Mutational analysis of an antibody Fv designed against a DUF1801 protein

The target was a DUF1801 domain-containing protein from Bacteroidota: MNQDKEATHFIEKAGEEQREILKLLRNLIAQAVPEAKEQFKWNRPVYGTQKDFSYLQTAKNYVTLGFFNFKKVDDPKRLLEGTGKQMRHIKISKKEDIKAELFSTMLHQAAKQSGN

The starting Fv, with heavy chain (HC) and light chain (LC) each numbered sequentially: VH: EVKLHQSGAELVNPGASVKISCKAPGYDVTGQFLEWVKQRPGHGLEWIGEIHPTLDFINYNEKFKDKATFTADTSSNTAYMQLSSLTSDDSAVYYCAKLIGGYWGQGTTVTVSS VL: DIELTQSPSSMYASLGERVTITCKASQDISKVLNWFQQKPGKSPKTLIYHADSLADGVPSRFSGSGSGQDYSLIISSLEFEDMGIYYCLQGSELPYTFGGGTKLELK

Folding the sequences together gives this model.
Amino acid sequence: MNQDKEATHFIEKAGEEQREILKLLRNLIAQAVPEAKEQFKWNRPVYGTQKDFSYLQTAKNYVTLGFFNFKKVDDPKRLLEGTGKQMRHIKISKKEDIKAELFSTMLHQAAKQSGN
Amino acid sequence: EVKLHQSGAELVNPGASVKISCKAPGYDVTGQFLEWVKQRPGHGLEWIGEIHPTLDFINYNEKFKDKATFTADTSSNTAYMQLSSLTSDDSAVYYCAKLIGGYWGQGTTVTVSS
Amino acid sequence: DIELTQSPSSMYASLGERVTITCKASQDISKVLNWFQQKPGKSPKTLIYHADSLADGVPSRFSGSGSGQDYSLIISSLEFEDMGIYYCLQGSELPYTFGGGTKLELK
Repeated sequence: MNQDKEATHFIEKAGEEQREILKLLRNLIAQAVPEAKEQFKWNRPVYGTQKDFSYLQTAKNYVTLGFFNFKKVDDPKRLLEGTGKQMRHIKISKKEDIKAELFSTMLHQAAKQSGN
Repeated sequence: EVKLHQSGAELVNPGASVKISCKAPGYDVTGQFLEWVKQRPGHGLEWIGEIHPTLDFINYNEKFKDKATFTADTSSNTAYMQLSSLTSDDSAVYYCAKLIGGYWGQGTTVTVSS
Repeated sequence: DIELTQSPSSMYASLGERVTITCKASQDISKVLNWFQQKPGKSPKTLIYHADSLADGVPSRFSGSGSGQDYSLIISSLEFEDMGIYYCLQGSELPYTFGGGTKLELK
């Protein structure tokens, strides 16, 4: 996966704990979806194949792992939050909140090409 | 191309420690999520834990938290697992693996003499 | 801990036969399931990850399917090199856990 210069700047400018979480999630996305492209859109890192499937964002006390279409993603643990019609996110406030294999599978599902 | 290479077999006395290495030529194993796995005849496979060395991310299986210690040396591109206070129950083949992406090391046989 | 129950524990099959091996989880694991092959004296080799994604270099006769608690590994036409023990692993919840294995032998 490419590393976008603006996305790198966004990550490096984050507070220390948030930066570590962002780097873990960026690395996890790259491993889970090797064909993904990283872009910088809407003031955040955005990840896509034919369509954008995920994004990273910061808030005051957490990092957001976002999904553009939550219906593609199995979430039996109810990690996904938000009220949008399509978009949901996971809040990650510390490294221990990162579930590497679970998040990898969720990202893989989100990135899958749908039939029309 | 990623291939994980582990250190060789160990024959050790009870109460000793052993340190198993894991590296991949031409690939940065310390910049990856790595898993450690134990395999004993008749006991199947057991997950020991996971580490991302350069990002300081570690999870131990509670069963092994007082037995195994994960470390790494980024300058030599090598991850390590140390097993302490060895008993006969620790005699096994130990693997490092990259589960995301699907690669396994060749395994390291540890034999604890009685 | 999540228990994974593999079926059958062992089986015999003929060359060219379609083989199905199952893995049942004690709770929903959201397709966070990998399949591995292990030949005698060798390390495990990953076949399938995310329940249905074929790993690099794995022949297309292998496939995975399933959701929730019920998962299958399918070999569409058995070849001699496919003999060995097959394991599933769940990564949905810590600690990660393995199935007990399915030994596949040539008839």

Every structure and outcome described here came from computational prediction, and none was measured in an assay.

The first mutant, HC F33W/L55E with LC S30L/G91N, was expected to reduce affinity sharply relative to the start. HC F33 had rested on target L24, L28 and A100, HC L55 on target K23 and L24, and LC S30 on target P76, while LC G91 grazed target E101 and L102. The mutant could not be placed reliably on the target, and the loss could not be assigned to any one mutation.

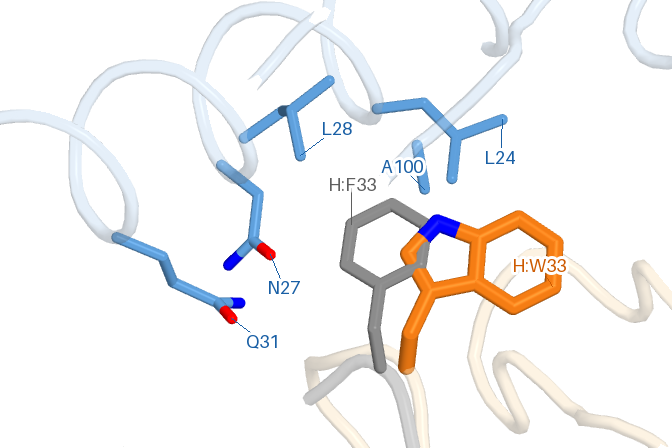
HC F33W overlaid on the starting pose near target L24, L28 and A100, with the old side chain gray, the new one orange and target residues blue. Only one of the repeated predictions is pictured each time, with dashes for its possible hydrogen bonds; the text counts only contacts that most of the models share.

HC I100D also brought a large drop in expected affinity. The isoleucine had lain against target Q31 and S104, and no dependable binding mode emerged with aspartate. Although those neighbors are polar, a charged group probably paid too much for losing water there, while the nonpolar packing was given up.

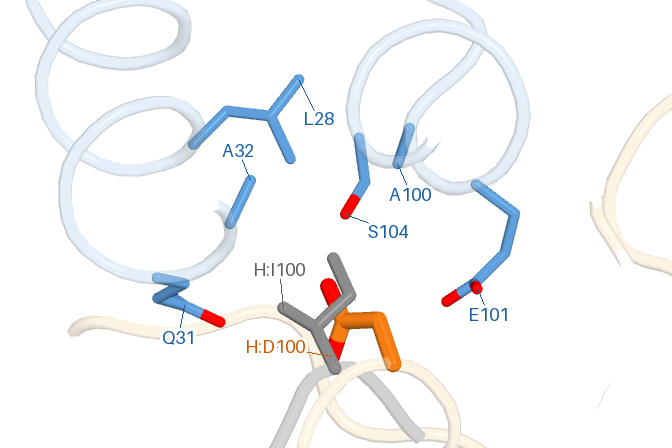
HC I100D overlaid on the starting pose near target Q31, E101 and S104.

HC F33G was expected to reduce affinity greatly. It removed the ring that had covered target L24, L28 and A100, and the position of the Fv became uncertain. This hydrophobic patch appeared to need a substantial nonpolar partner, although glycine may also have loosened the loop.

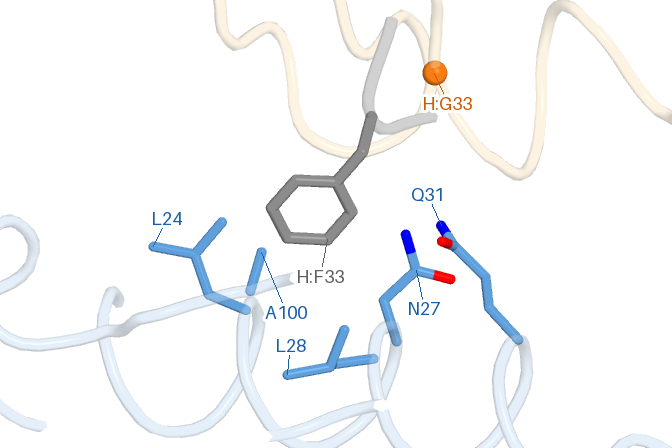
HC F33G with target L24, L28 and A100.

Combining HC Q32G/F57Y with LC D28K/S30D lowered expected affinity by a wide margin. HC Q32 had hydrogen-bonded to target Q31, HC F57 had leaned on target L24, K95 and I98, and both LC residues had met target P76. With no trustworthy model of the new complex, the effects of these changes could not be separated.

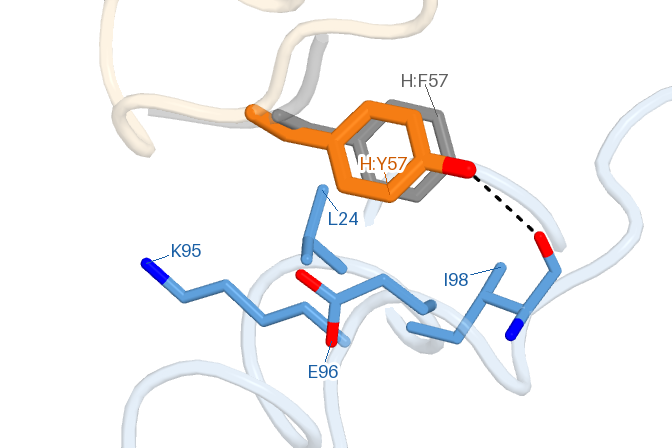
HC F57Y with target L24, K95 and I98.

HC H52F was expected to enhance affinity greatly, and it replaced the start as the running best. Histidine had packed against target L24 and formed a hydrogen bond with target N27. Phenylalanine gave up that bond and packed against both residues. A more hydrophobic ring beside the leucine was apparently worth more than the polar interaction.

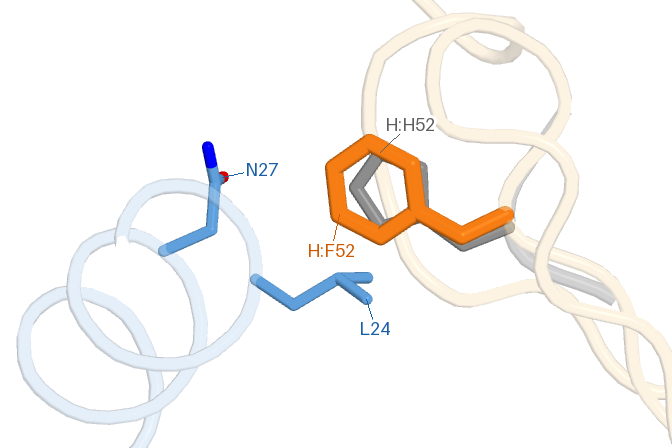
HC H52F with target L24 and N27.

On that background, HC L55W with LC V32L/G91D/Y96R was expected to reduce affinity severely. HC L55 had contacted target K23, L24 and K95, and LC V32 had sat against target E101, L102 and T105. LC Y96 had packed against target E101, which LC G91 only brushed. The new pose was unreliable. Crowding by larger side chains, or an aspartate near target E101, were possible causes.

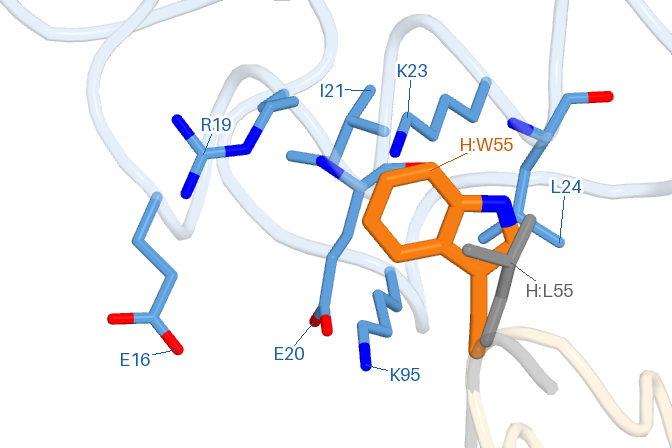
HC L55W overlaid on the earlier pose near target E20, K23, L24 and K95.

HC L99A was expected to reduce affinity and was not kept. Leucine had made only marginal contact with target E101, and alanine made similarly faint contact with target Q31 and E101. These contacts did not explain the loss, though leucine may have helped support its own loop.

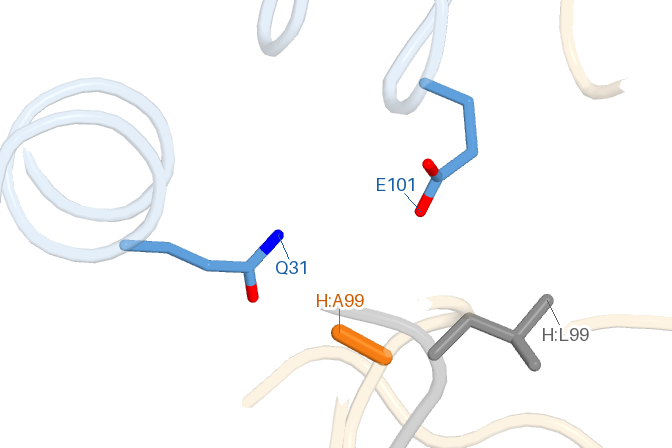
HC L99A with target Q31 and E101.

LC S53G left expected affinity essentially unchanged. The serine's hydrogen bond to target H108 disappeared, and glycine made no lasting contact in its place. The bond therefore seemed to contribute little, as is common where water can stand in for a partner. The running best kept serine.

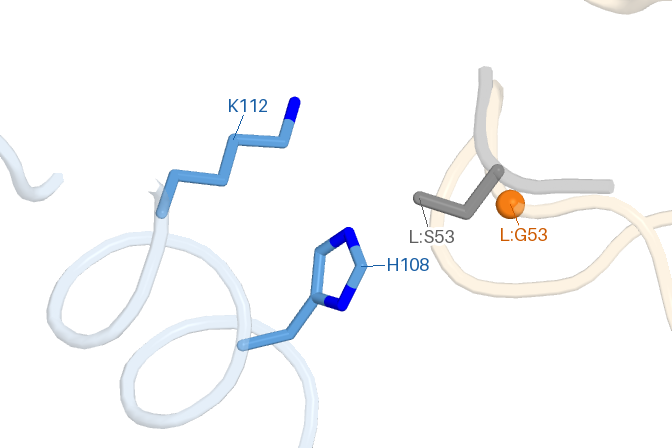
LC S53G with target H108 and K112.

HC Q32N was expected to enhance affinity and was carried forward. In the running best, glutamine had only skimmed target Q31. The shorter asparagine hydrogen-bonded to target N27, and HC K98 gained a hydrogen bond to target Q31. Shortening the side chain plausibly aligned these polar groups better, restoring to target N27 a bond like the one lost with HC H52F.

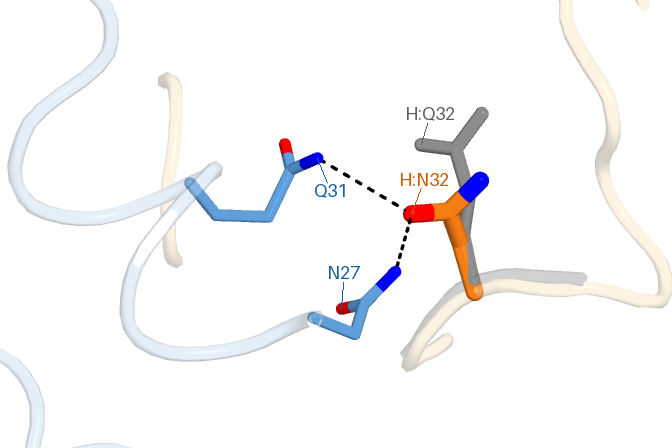
HC Q32N with target N27 and Q31.

LC V32T made no appreciable difference to expected affinity, so the running best stood. Valine had packed against target E101, L102 and T105. Threonine, similar in shape, lost the packing with target L102 but added a hydrogen bond to target T105, and these effects may have cancelled.

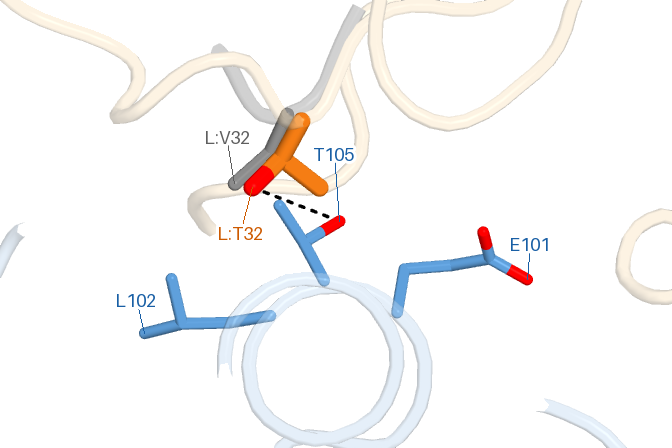
LC V32T with target E101, L102 and T105.

HC G102R with LC K31S/V32T/Y96K was expected to enhance affinity, and all four mutations entered the running best. HC G102 had lacked a stable target contact, and LC Y96 had packed against target E101. Their replacements both formed salt bridges with that glutamate, which also gained a hydrogen bond from LC N34 and packing from HC L99, while losing packing from HC I100. LC T32 hydrogen-bonded to target T105 as LC H50 ceased to, and LC position 31 stayed at the fringe of target D74, T105 and Q109. Since LC V32T alone had been neutral, charge pairing at target E101 was the likeliest explanation, but neither basic residue was tested separately.

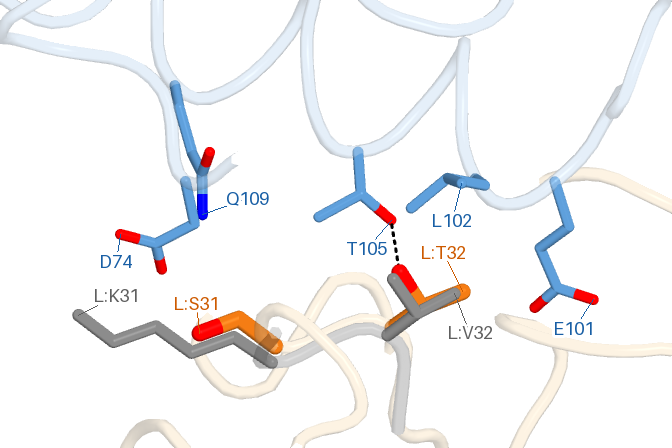
LC K31S/V32T with target D74, E101, T105 and Q109.

With HC D56N, expected affinity stayed about level, and the mutation was not adopted. Aspartate had scarcely reached target K95, whereas asparagine engaged it through a backbone hydrogen bond. Neither that bond nor the negative charge appeared decisive.

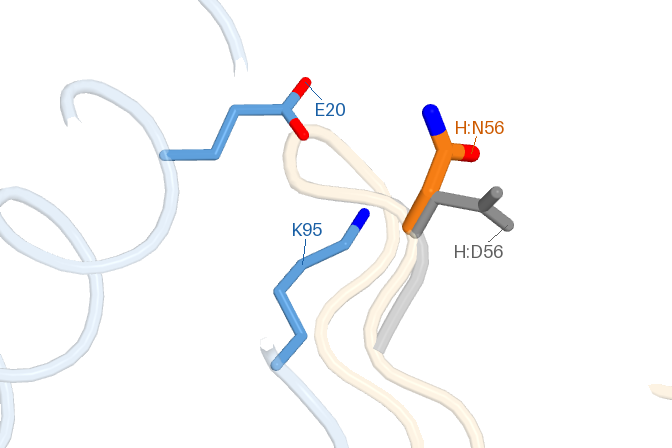
HC D56N with target E20 and K95.

LC S53D was likewise expected to have little effect on affinity and was left out. Aspartate lay against target H108 without the hydrogen bond that serine had made. Together with the glycine mutant, this suggested that the bond was dispensable.

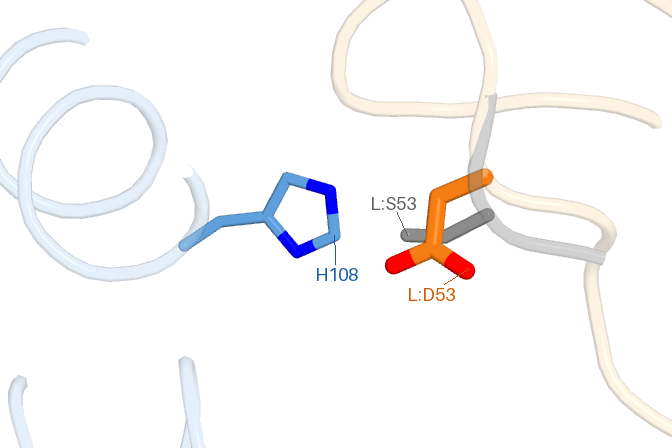
LC S53D with target H108.

HC D56E/F57R/K98Q/L99Y was expected to reduce affinity sharply. HC F57 had spanned target L24, K95, I98 and A100, whereas arginine packed only against L24 and hydrogen-bonded to the target backbone at K95 and I98. HC Q98 lost the lysine's bond to target Q31, and HC position 56 remained peripheral. HC Y99 made broad new contact with target L28, Q31, A100 and S104, but HC F33 lost target N27 and L28, and HC I100 lost target Q31. The bulky tyrosine may have displaced better packing, although its part was not isolated.

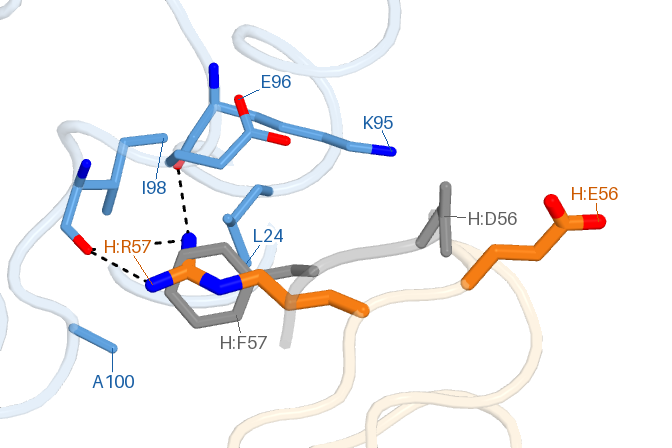
HC D56E/F57R with target L24, K95, I98 and A100.

Expected affinity fell with HC F33V/F52Y/K98Y plus LC S92L. HC V33 only grazed the patch that phenylalanine had covered, HC Y52 shifted from target N27 toward I98 and A100, and HC Y98 lacked the bond to target Q31. HC L55 and F57 both came off target L24. LC L92 packed against target P76, K77 and L102, where serine had made little contact, but this apparently did not offset the disturbed heavy-chain packing.

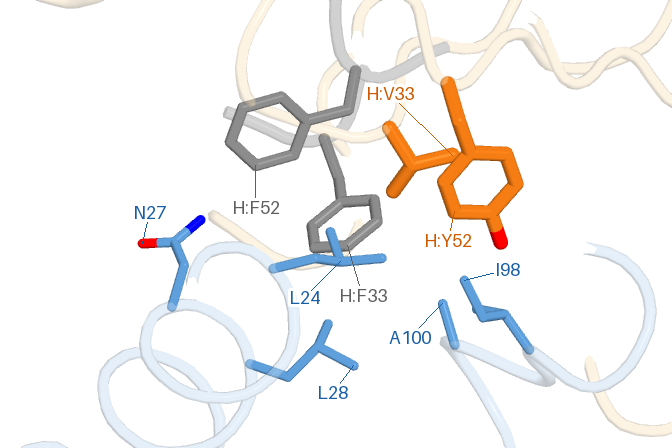
HC F33V/F52Y with target L24, N27, L28, I98 and A100.

LC S30L on its own was expected to reduce affinity. Serine had met only target P76, and leucine extended to target K77 and L102 as well. However, LC D28 came close to the like-charged target D74, HC R102 lost its salt bridge to target E101, and HC L99 and I100 lost packing on target E101 and S104, respectively. The larger side chain may have shifted the Fv, gaining local contact at the expense of the center of the interface.

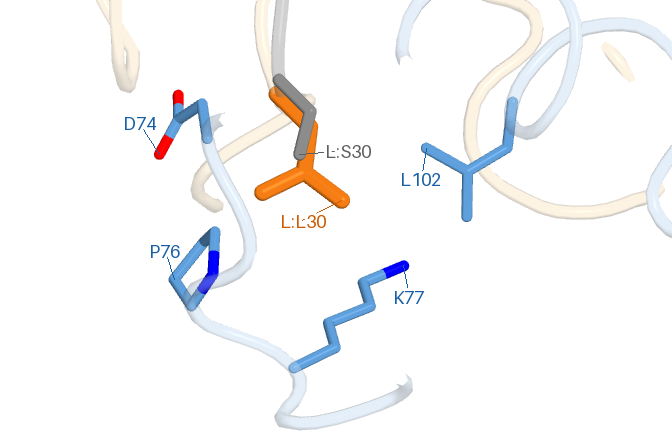
LC S30L with target D74, P76, K77 and L102.

HC F33Q/L55S with LC N34T/S53R produced a large fall in expected affinity. HC Q33 left the hydrophobic patch and merely brushed target Q31, HC S55 lost the leucine's contact with target E20 and K23, and LC T34 no longer hydrogen-bonded to target E101. HC N32 also lost its bond to target N27. LC R53 gained a salt bridge with target E35 and a bond to the backbone of target A32, but these additions at the edge seemingly could not make up for the central losses.

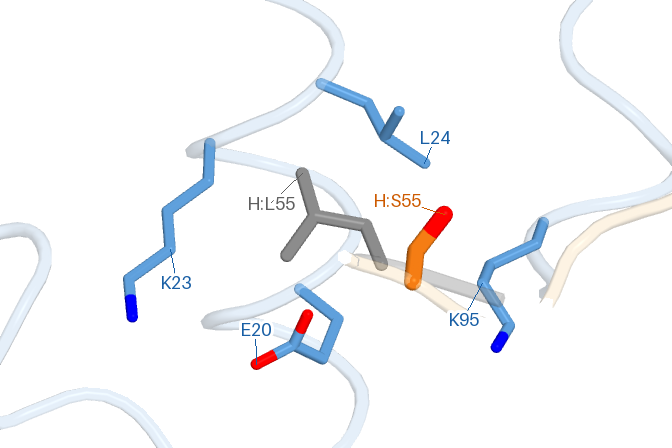
HC L55S with target E20, K23, L24 and K95.

The best design overall carried HC Q32N/H52F/G102R and LC K31S/V32T/Y96K. Its interface was modelled with confidence, and its expected affinity was far above that of the start.

Its sequence was: VH: EVKLHQSGAELVNPGASVKISCKAPGYDVTGNFLEWVKQRPGHGLEWIGEIFPTLDFINYNEKFKDKATFTADTSSNTAYMQLSSLTSDDSAVYYCAKLIGRYWGQGTTVTVSS VL: DIELTQSPSSMYASLGERVTITCKASQDISSTLNWFQQKPGKSPKTLIYHADSLADGVPSRFSGSGSGQDYSLIISSLEFEDMGIYYCLQGSELPKTFGGGTKLELK

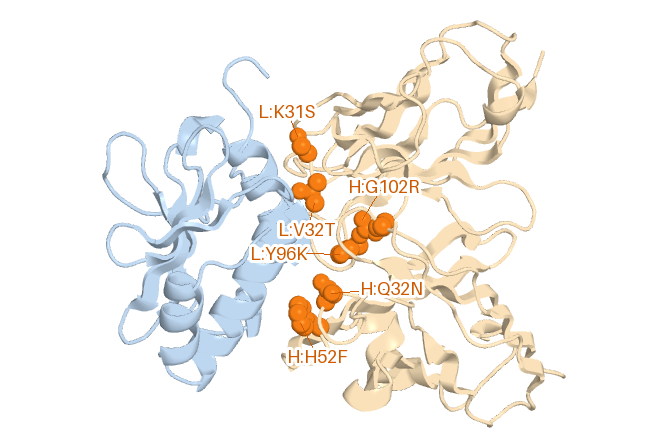
The final complex, with the target pale blue, the Fv pale orange and side chains that differ from the start as orange spheres.

Taken together, the predictions favored a hydrophobic heavy-chain surface over target L24, L28, I98 and A100, supplied by HC F33, F52, L55 and F57. Single mutations supported phenylalanine at HC 33 and 52, along with the aliphatic HC L99 and I100 near target Q31, E101 and S104. The evidence for HC 55 and 57 came only from combined mutants. Around this core, the predictions favored a short amide at HC 32 for target N27 and Q31, accompanied by a bond from HC K98. They also favored, as a group, the basic HC R102 and LC K96 and the hydrogen-bonding LC N34 around target E101. Positive charge there was no guarantee, since LC Y96R belonged to a mutant that fared badly.

The predictions argued against stripping the ring from HC 33, shortening HC L99, placing an acid at HC 100 or enlarging LC S30 to leucine. LC 53 tolerated glycine and aspartate, HC 56 asparagine, and LC 32 threonine, each without clear benefit. Added contacts did not raise predicted affinity when they came at the cost of the hydrophobic core or the charge pairing at target E101.